# Mutating a minibinder against a Mut7-C RNAse domain-containing protein

The target, from Syntrophobacteraceae: MSERPSPEKRFVVDIMLGKVAKWLRILGFDARCLRVDSSAQVTRFREEGRIIVTRRRQWCGSTGVFCLTSNDPSEQLKELIAAVPIRLEELRPLRRCILCNLDLEVLPRDRVFGRVPDFVFETNECFHHCPGCGRIYWPGTHLVRMVERMRRELNWSG

The 64-residue starting binder: MIKYYFESRRYKYVIRIDDKDLLDFFPAVRIYRKKGDDDVYFFEFIFLDDDGDIYEEPIKATKK

The two are predicted to dock like this:
Amino acid sequence: MSERPSPEKRFVVDIMLGKVAKWLRILGFDARCLRVDSSAQVTRFREEGRIIVTRRRQWCGSTGVFCLTSNDPSEQLKELIAAVPIRLEELRPLRRCILCNLDLEVLPRDRVFGRVPDFVFETNECFHHCPGCGRIYWPGTHLVRMVERMRRELNWSG
Amino acid sequence: MIKYYFESRRYKYVIRIDDKDLLDFFPAVRIYRKKGDDDVYFFEFIFLDDDGDIYEEPIKATKK
């Protein structure tokens, strides 16, 4: 019985694809977002085992580099999910800070009081926080809707 | 018509929002004060719109 999934995918996303980087973090992936503008960077990130995502043609064709063709962020994300591929069972919502790319930590509910709007506190039992920026995360309906939409549009199977 | 409010008892400021369904677009918040202004708090929300775009929505709160 295997308790260890495949190594989690990690990304470097070229800065022109910043919205894709944020969505990857929502889906639970380590996704650094920065300008990819030298071959030394590409080599270093590949050696780190990171999947490189860009629209710059000069990096296309290299192993481990995915070039996205669409100008639309939603289509860019779908293109990436299909090409890597990213499987539904790999998603880990509430694992990554959308802005800092740091691992979120579980925050006990008794430490949340007064740190989120009262309605949010009253309707949620599970919270996470970013140790870097201090943002407190909760499972909003928008995240659920986004995953459901992606499943339908990609015929995404687990 | 009853309007829903963000209320933080820790900071004792009220942020008014006209529609509670708007809260479902905010998966995260940070509350902070800017250096040098003890009476001003910021509620910094991450907003996910229906098109899948992600925004930061700083909402300034002033002590009442």
């Amino acid at each position: 019985m295997s308790e260890r999934p495949s190594p989690e995918k990690r990304f470097v996303v070229d800065i022109m694809l910043g919205k894709v980087a944020k969505w990857l973090r929502i889906l639970g992936f380590d996704a650094r977002c920065l300008r990819v503008d030298s071959s030394a960077q590409v080599t270093r990130f590949r050696e780190e085992g990171r999947i490189i995502v860009t629209r710059r043609r000069q990096w296309c064709g290299s192993t481990g580099v995915f070039c996205l063709t669409s100008n639309d962020p939603s289509e860019q994300l779908k293109e990436l999910i299909a090409a890597v591929p990213i499987r539904l069972e790999e998603l880990r919502p509430l694992r990554r800070c959308i802005l800092c790319n740091l691992d979120l930590e579980v925050l006990p509910r008794d430490r949340v009081f007064g740190r989120v709007p009262d309605f949010v506190f009253e309707t949620n039992e599970c919270f996470h926080h970013c140790p870097g920026c201090g943002r407190i995360y909760w499972p909003g309906t928008h995240l659920v809707r986004m995953v459901e939409r992606m499943r339908r549009e990609l015929n995404w199977s687990g | 018509m009853i309007k829903y409010y963000f209320e933080s008892r820790r900071y004792k400021y009220v942020i008014r929002i006209d529609d509670k369904d708007l809260l479902d677009f905010f998966p995260a918040v940070r509350i902070y004060r800017k250096k040098g202004d003890d009476d001003v708090y910021f509620f910094e929300f991450i907003f996910l719109d229906d098109d899948g775009d992600i925004y930061e929505e700083p909402i300034k709160a002033t002590k009442k």

The binder's third strand pairs with the target's strand at I136 and W138. To one side lies the target's F113–F119 stretch; to the other are its I98, L99 and helical residues such as W23, H142 and R145.

Every structure and effect here is predicted, and none is measured. Each candidate is built from and compared with the incumbent, the best design so far. Mutations are always in the binder.

## D24E

Loop residue D24 only grazes target G140, T141 and H142. Is predicted binding increased, decreased or unchanged by D24E?

Increased, and the candidate becomes the incumbent. E24 lies against target R145 and forms a salt bridge with it, probably because glutamate reaches one carbon farther. Other contacts shift too, so the bridge may not be the whole explanation.

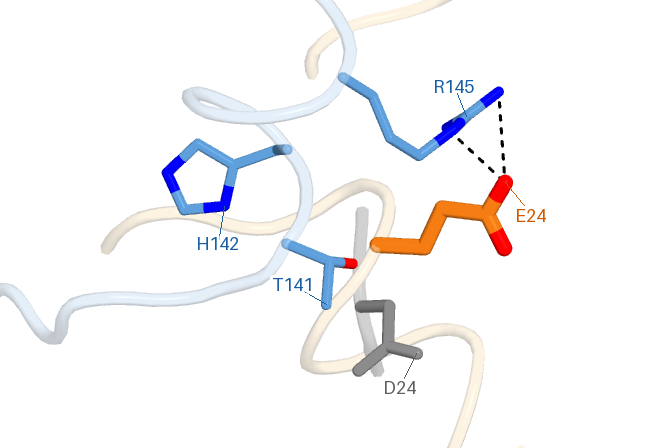
D24E near target T141, H142 and R145, with the old side chain gray, the new one orange and target residues blue. Only one of the repeated predictions is pictured each time, with dashes for its possible hydrogen bonds; only those that persist from model to model count as bonds in the text.

## D19L and E24Q

In the binder's loop, D19 touches target F119 and E24 pairs with target R145. Is the D19L/E24Q candidate predicted to bind more tightly than the incumbent?

No, far less tightly, and it cannot be placed reliably on the target. Glutamine lacks the charge for a salt bridge, but removing D19 could also disturb the loop.

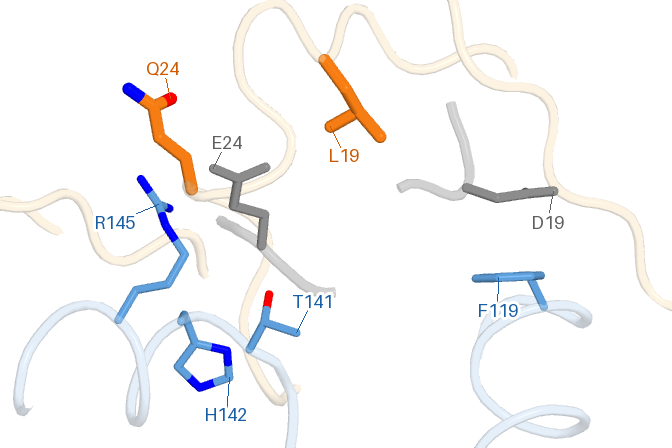
D19L and E24Q laid onto the earlier pose, with target F119, T141, H142 and R145.

## L48P

L48, in the fourth strand, rests against target I26 and H142. Does L48P raise, lower or preserve predicted binding?

It lowers it sharply, leaving no dependable pose. Proline lacks both leucine's reach and a backbone NH, so it probably harms the packing and the strand together.

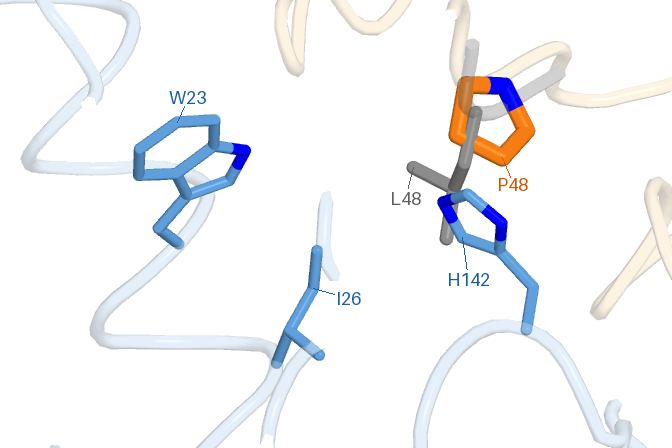
L48P with target W23, I26 and H142.

## I2A, I31E and F45Y

I2, in the first strand, has no lasting target contact. Third-strand I31 touches target R115 and V116, and fourth-strand F45 touches target P117. What binding outcome is expected from I2A, I31E and F45Y?

Likely impaired. None of the new residues holds a contact, and binder Y41 and F43 meet target P117 instead. Added polarity may suit this patch poorly, although no mutation is isolated.

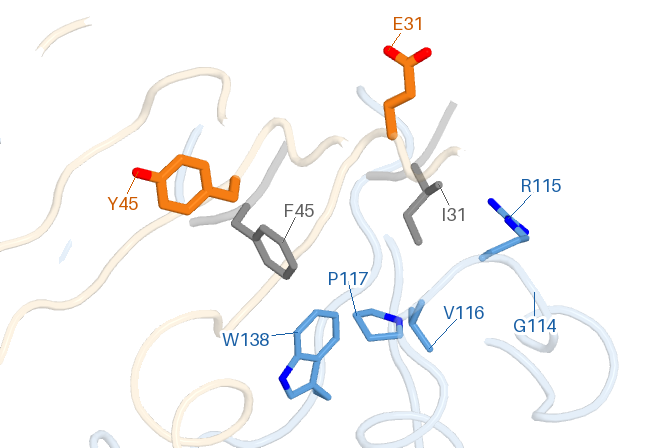
I31E and F45Y beside target G114–P117 and W138.

## E44Q

E44, in the fourth strand, makes a salt bridge and a backbone-involving hydrogen bond with target R135. How does E44Q affect predicted binding?

It decreases it. Q44 still hydrogen-bonds to target R135, but the bridge is gone, and binder R30 now sits near that like charge. The acid probably helps offset both arginines.

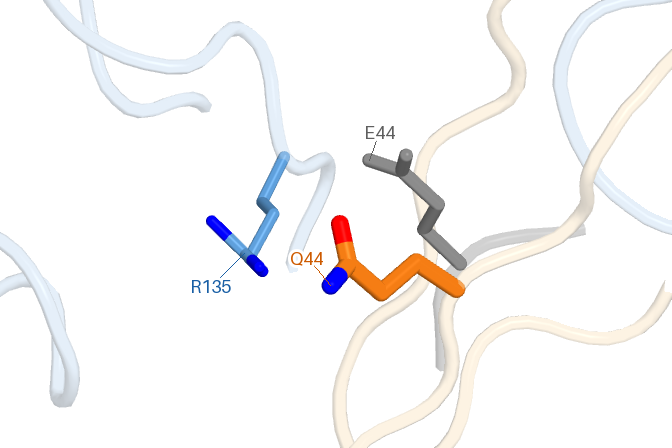
E44Q with target R135.

## L22M, P27D and L48E

Loop residue L22 touches target P117 and V120. Third-strand P27 meets target I98 and H142 and pairs its backbone with target W138, while L48 meets target I26 and H142. Should L22M, P27D and L48E tighten binding?

No, predicted binding is weaker, and the pose is uncertain. Two acids at largely nonpolar contacts are a plausible cause, though the three effects cannot be separated.

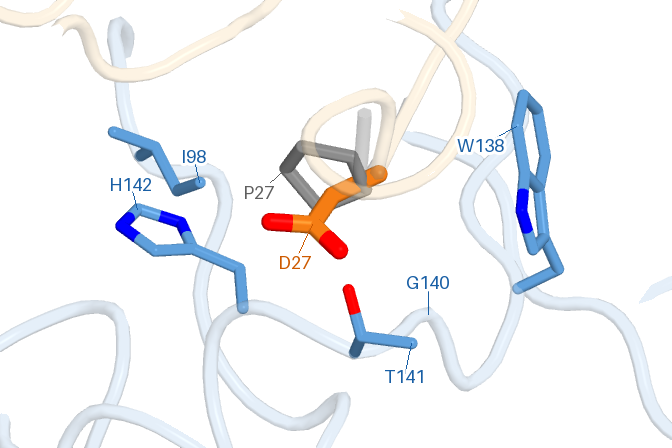
P27D with target I98, W138 and H142.

## F45E

The ring of F45 sits against target P117. Is predicted binding raised, lowered or preserved by F45E?

Greatly lowered, with no reliable placement. Aromatic rings stack well on proline, whereas a carboxylate prefers water. Losing the ring may also weaken the binder's own fold.

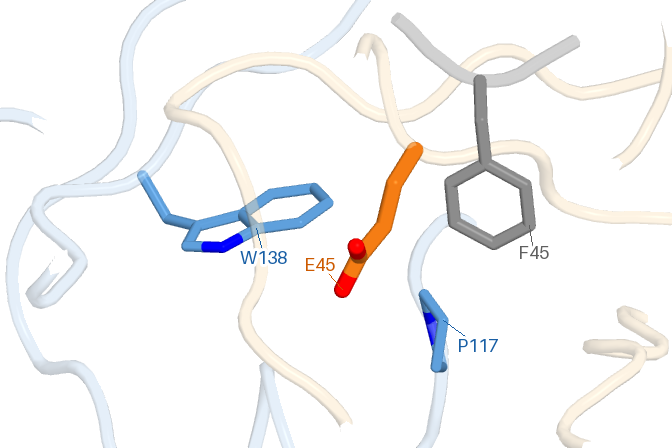
F45E laid onto the earlier pose, with target P117 and W138.

## R30K

R30, in the third strand, lies along target G134 and R135. How is R30K expected to compare with the incumbent?

It is likely comparable, so the incumbent stays. K30 keeps the contact with target R135 and gives up G134, suggesting that arginine's particular head group adds little.

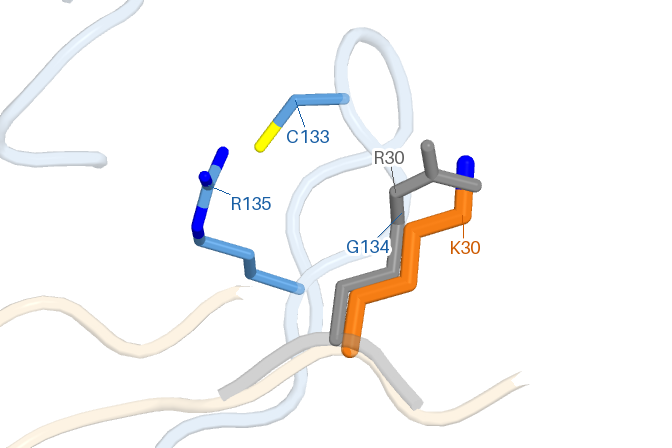
R30K with target C133, G134 and R135.

## P27F

P27 contacts target I98 and H142 and hydrogen-bonds, backbone to backbone, with target W138. What does P27F do to predicted binding?

It increases it, giving a new incumbent. F27 keeps the backbone bond and packs against target I98, Y137 and L143, probably filling a hydrophobic space too large for proline. The pose shifts: binder E24 and F25 gain contacts with target H142, while binder D19 and L22 lose contacts around target P117–V120.

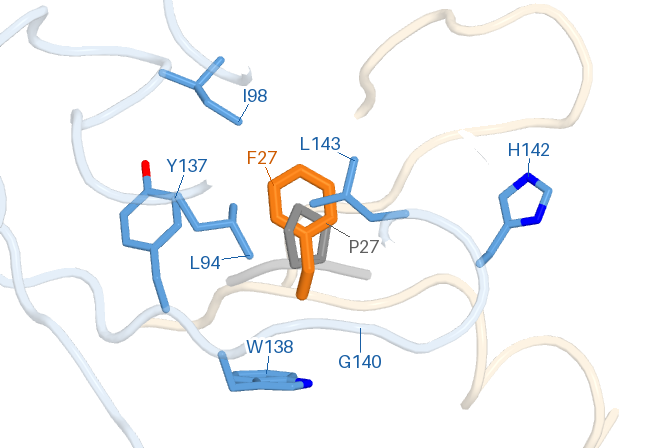
P27F among target L94, I98, Y137, W138, H142 and L143.

## S8T

Loop residue S8 just brushes target D118. Does the S8T candidate bind more tightly in the prediction?

No, far less tightly. T8 brushes target G114 and D118, and distant binder I54 loses target I98. These small changes do not explain so large a drop.

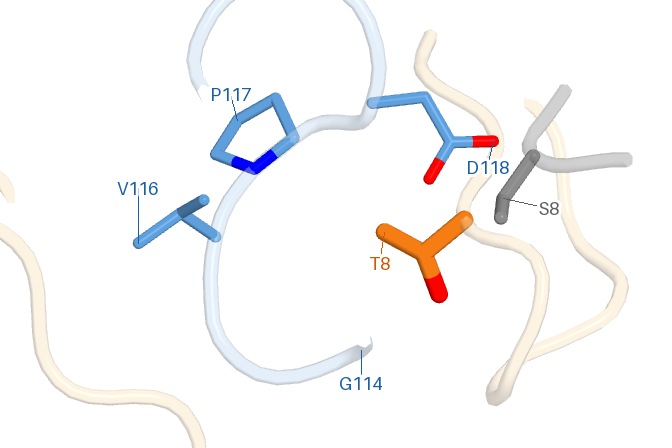
S8T with target G114, V116, P117 and D118.

## F6H, F27L and A28L

First-strand F6 touches target P117, F27 sits among target I98, Y137 and L143, and third-strand A28 faces target Y137. Do F6H, F27L and A28L raise, lower or preserve predicted binding?

They lower it severely, and no trustworthy pose emerges. A more polar ring at 6, a lost ring at 27 or crowding at 28 could each contribute.

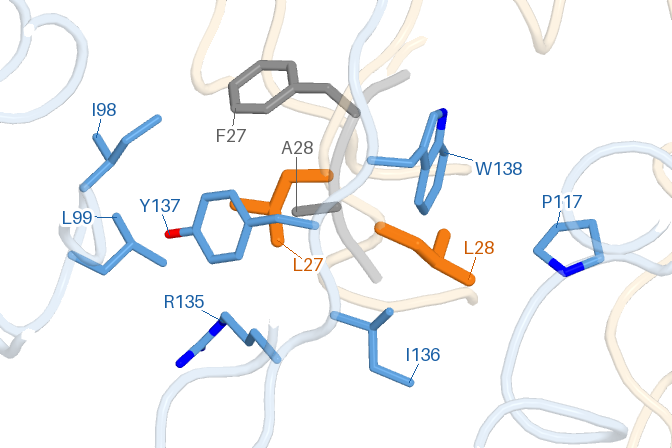
F27L and A28L near target I98, L99 and R135–W138.

## R9E and Y11G

In the first loop, R9 makes a backbone-involving hydrogen bond with target D118, and Y11 touches target G114. What is the expected outcome of R9E with Y11G?

Binding is likely improved, and both mutations carry forward. Neither new residue keeps a target contact, but binder F6 gains target G114, R115 and V116. The altered loop may let F6 settle closer; which mutation matters is unknown.

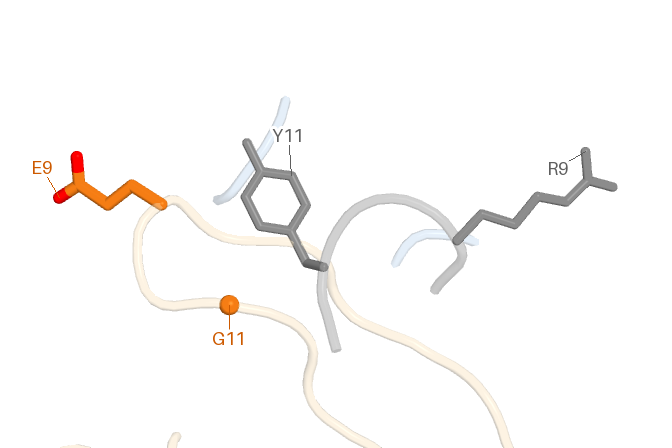
R9E and Y11G, with the old binder laid onto the new pose and no target residue close enough to draw.

## R30A, I31L and L48E

R30 lies against the like-charged target R135, and I31 grazes target G114 and R115. L48 now nestles among target W23, H142, L143 and M146. How do R30A, I31L and L48E change predicted binding?

They decrease it greatly. A30 and L31 touch target R135 and R115, respectively. E48 gains a hydrogen bond to target H142 and a salt bridge with target R149, but loses L143 and M146. Binder F6 also loses its recent gains. The new polar bonds may not repay the lost hydrophobic packing, though L48E is not tested alone.

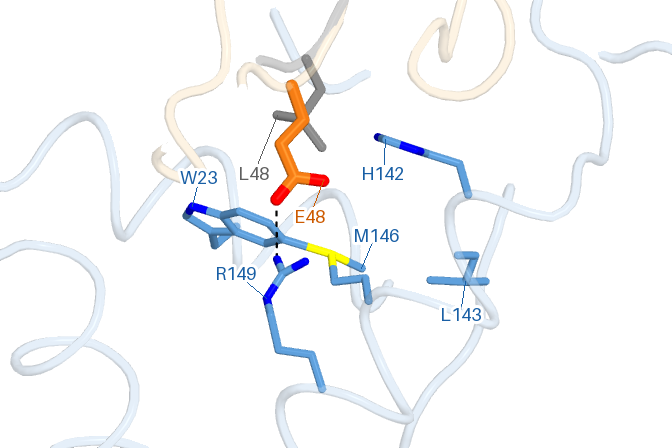
L48E with target W23, H142, L143, M146 and R149.

## R30K with F27 in place

R30 still rests on target R135, close to its positive charge. In this background, is R30K predicted to bind more tightly?

No, about as tightly, and R30 is retained. K30 also lies along target R135, so either long basic side chain seems acceptable.

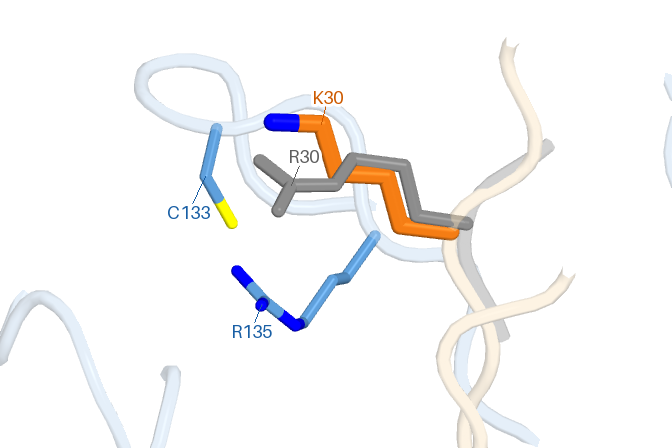
R30K with target C133 and R135.

## E24D

E24 touches target T141, pairs its backbone with target H142 and forms a salt bridge with target R145. Does E24D raise, lower or preserve predicted binding?

It roughly preserves it, and the incumbent stands. D24 loses the bridge but keeps the other two contacts. With the backbone bond now present, glutamate's extra reach seems to matter less than it first did.

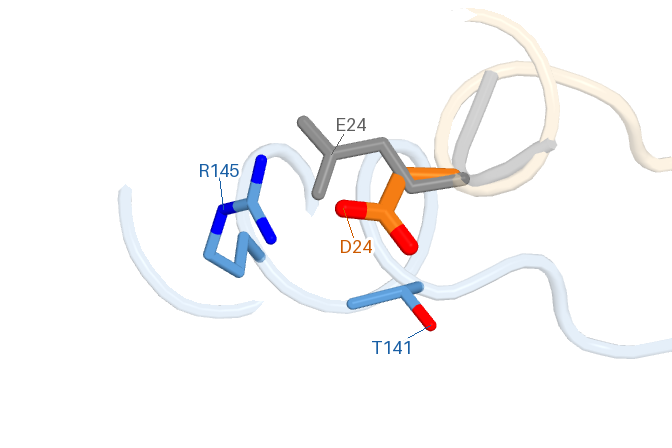
E24D with target T141 and R145.

## E7R, L23E and F26I

First-strand E7 touches target F113 and makes a backbone-involving hydrogen bond with target D118. Loop residue L23 touches target F119, and F26 has a similar hydrogen bond with target W138. What outcome is expected from E7R, L23E and F26I?

Binding is likely improved, and this becomes the incumbent. R7 keeps the old contacts and adds salt bridges with target D118 and E122. E23 stays on target F119, while binder I26 keeps its hydrogen bond and packs against target F119 and W138. Better charge matching and added packing could both help.

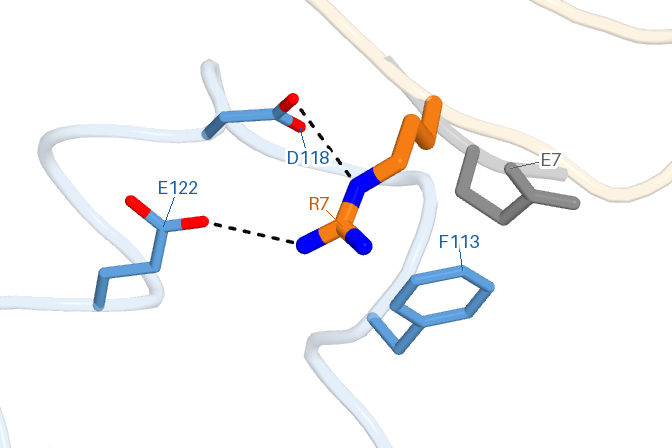
E7R with target F113, D118 and E122.

## F25H

Loop residue F25 rests against target H142. Is predicted binding increased, decreased or unchanged by F25H?

Much decreased. H25 hardly reaches target H142, binder E24 loses its backbone bond there, and binder L22 and I26 leave target F119. The larger, less polar ring probably holds the whole loop in place.

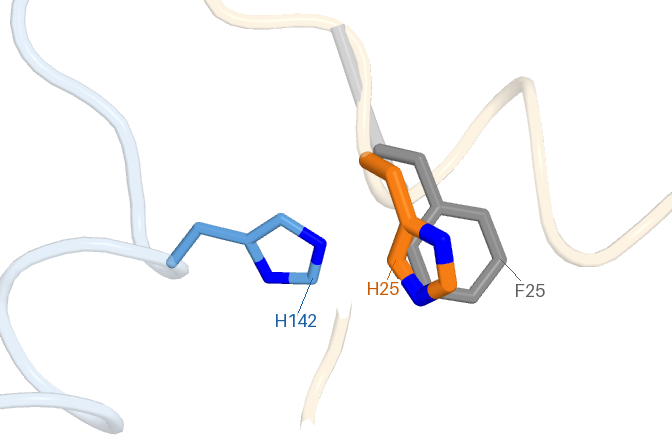
F25H with target H142.

## F27I and A28W

F27 packs against target I98, Y137 and L143 while pairing with target W138, and A28 faces target Y137. Should F27I with A28W bind more tightly than the incumbent?

No, predicted binding is far weaker, with no credible pose. Isoleucine may underfill the ring's space, tryptophan may crowd the paired strands, or both.

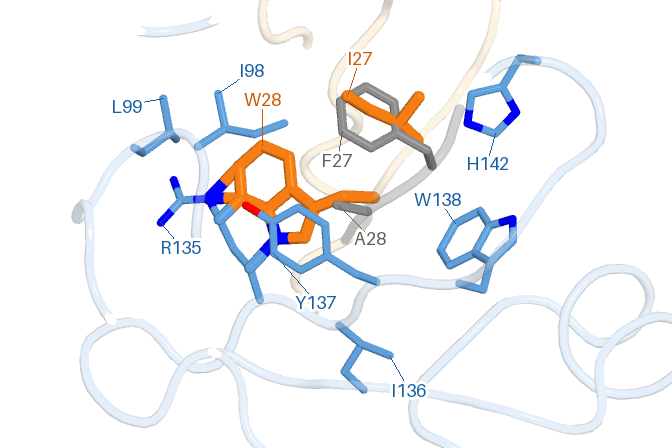
F27I and A28W near target I98, L99, R135–W138 and H142.

## The best design

The best design carries E7R, R9E, Y11G, L23E, D24E, F26I and P27F. It is predicted to bind far better than the starting binder, with a confidently modelled interface.

Its sequence: MIKYYFRSERGKYVIRIDDKDLEEFIFAVRIYRKKGDDDVYFFEFIFLDDDGDIYEEPIKATKK

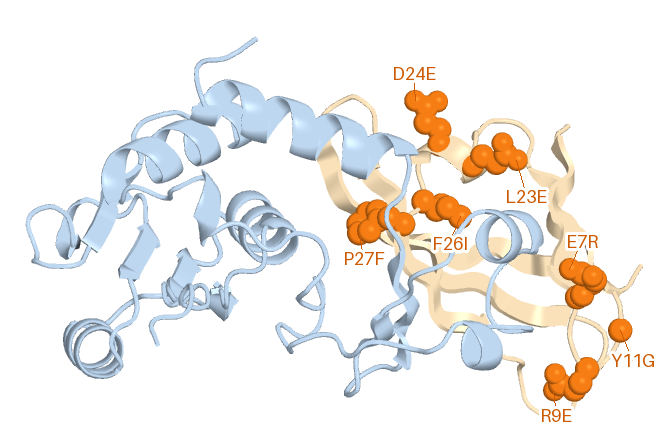
The final complex, with the target pale blue, the binder pale orange and side chains that differ from the start as orange spheres.

## What this target wants

The predictions favor a binder strand whose residues 27 and 29 pair with target W138 and I136, surrounded by nonpolar packing. Phenylalanine suits binder position 27 against target I98, Y137 and L143, position 25 against target H142, and position 45 against target P117. Binder F6 covers target G114–P117, and L48 fits among target W23, H142, L143 and M146. A small residue at 28 looks prudent, although larger ones appear only alongside mutations at 27.

Among charges, the predictions favor an acid at 44 for target R135. Arginine at 7 complements target D118 and E122, though its benefit is not isolated. Position 30 accepts arginine or lysine, and position 24 accepts either acid once its backbone pairs with target H142.

They disfavor proline at 48, histidine at 25, glutamate at 45 and, for unclear reasons, threonine at 8. Acids at 27, 31 and 48 are suspect too, on the weaker evidence of combined mutations.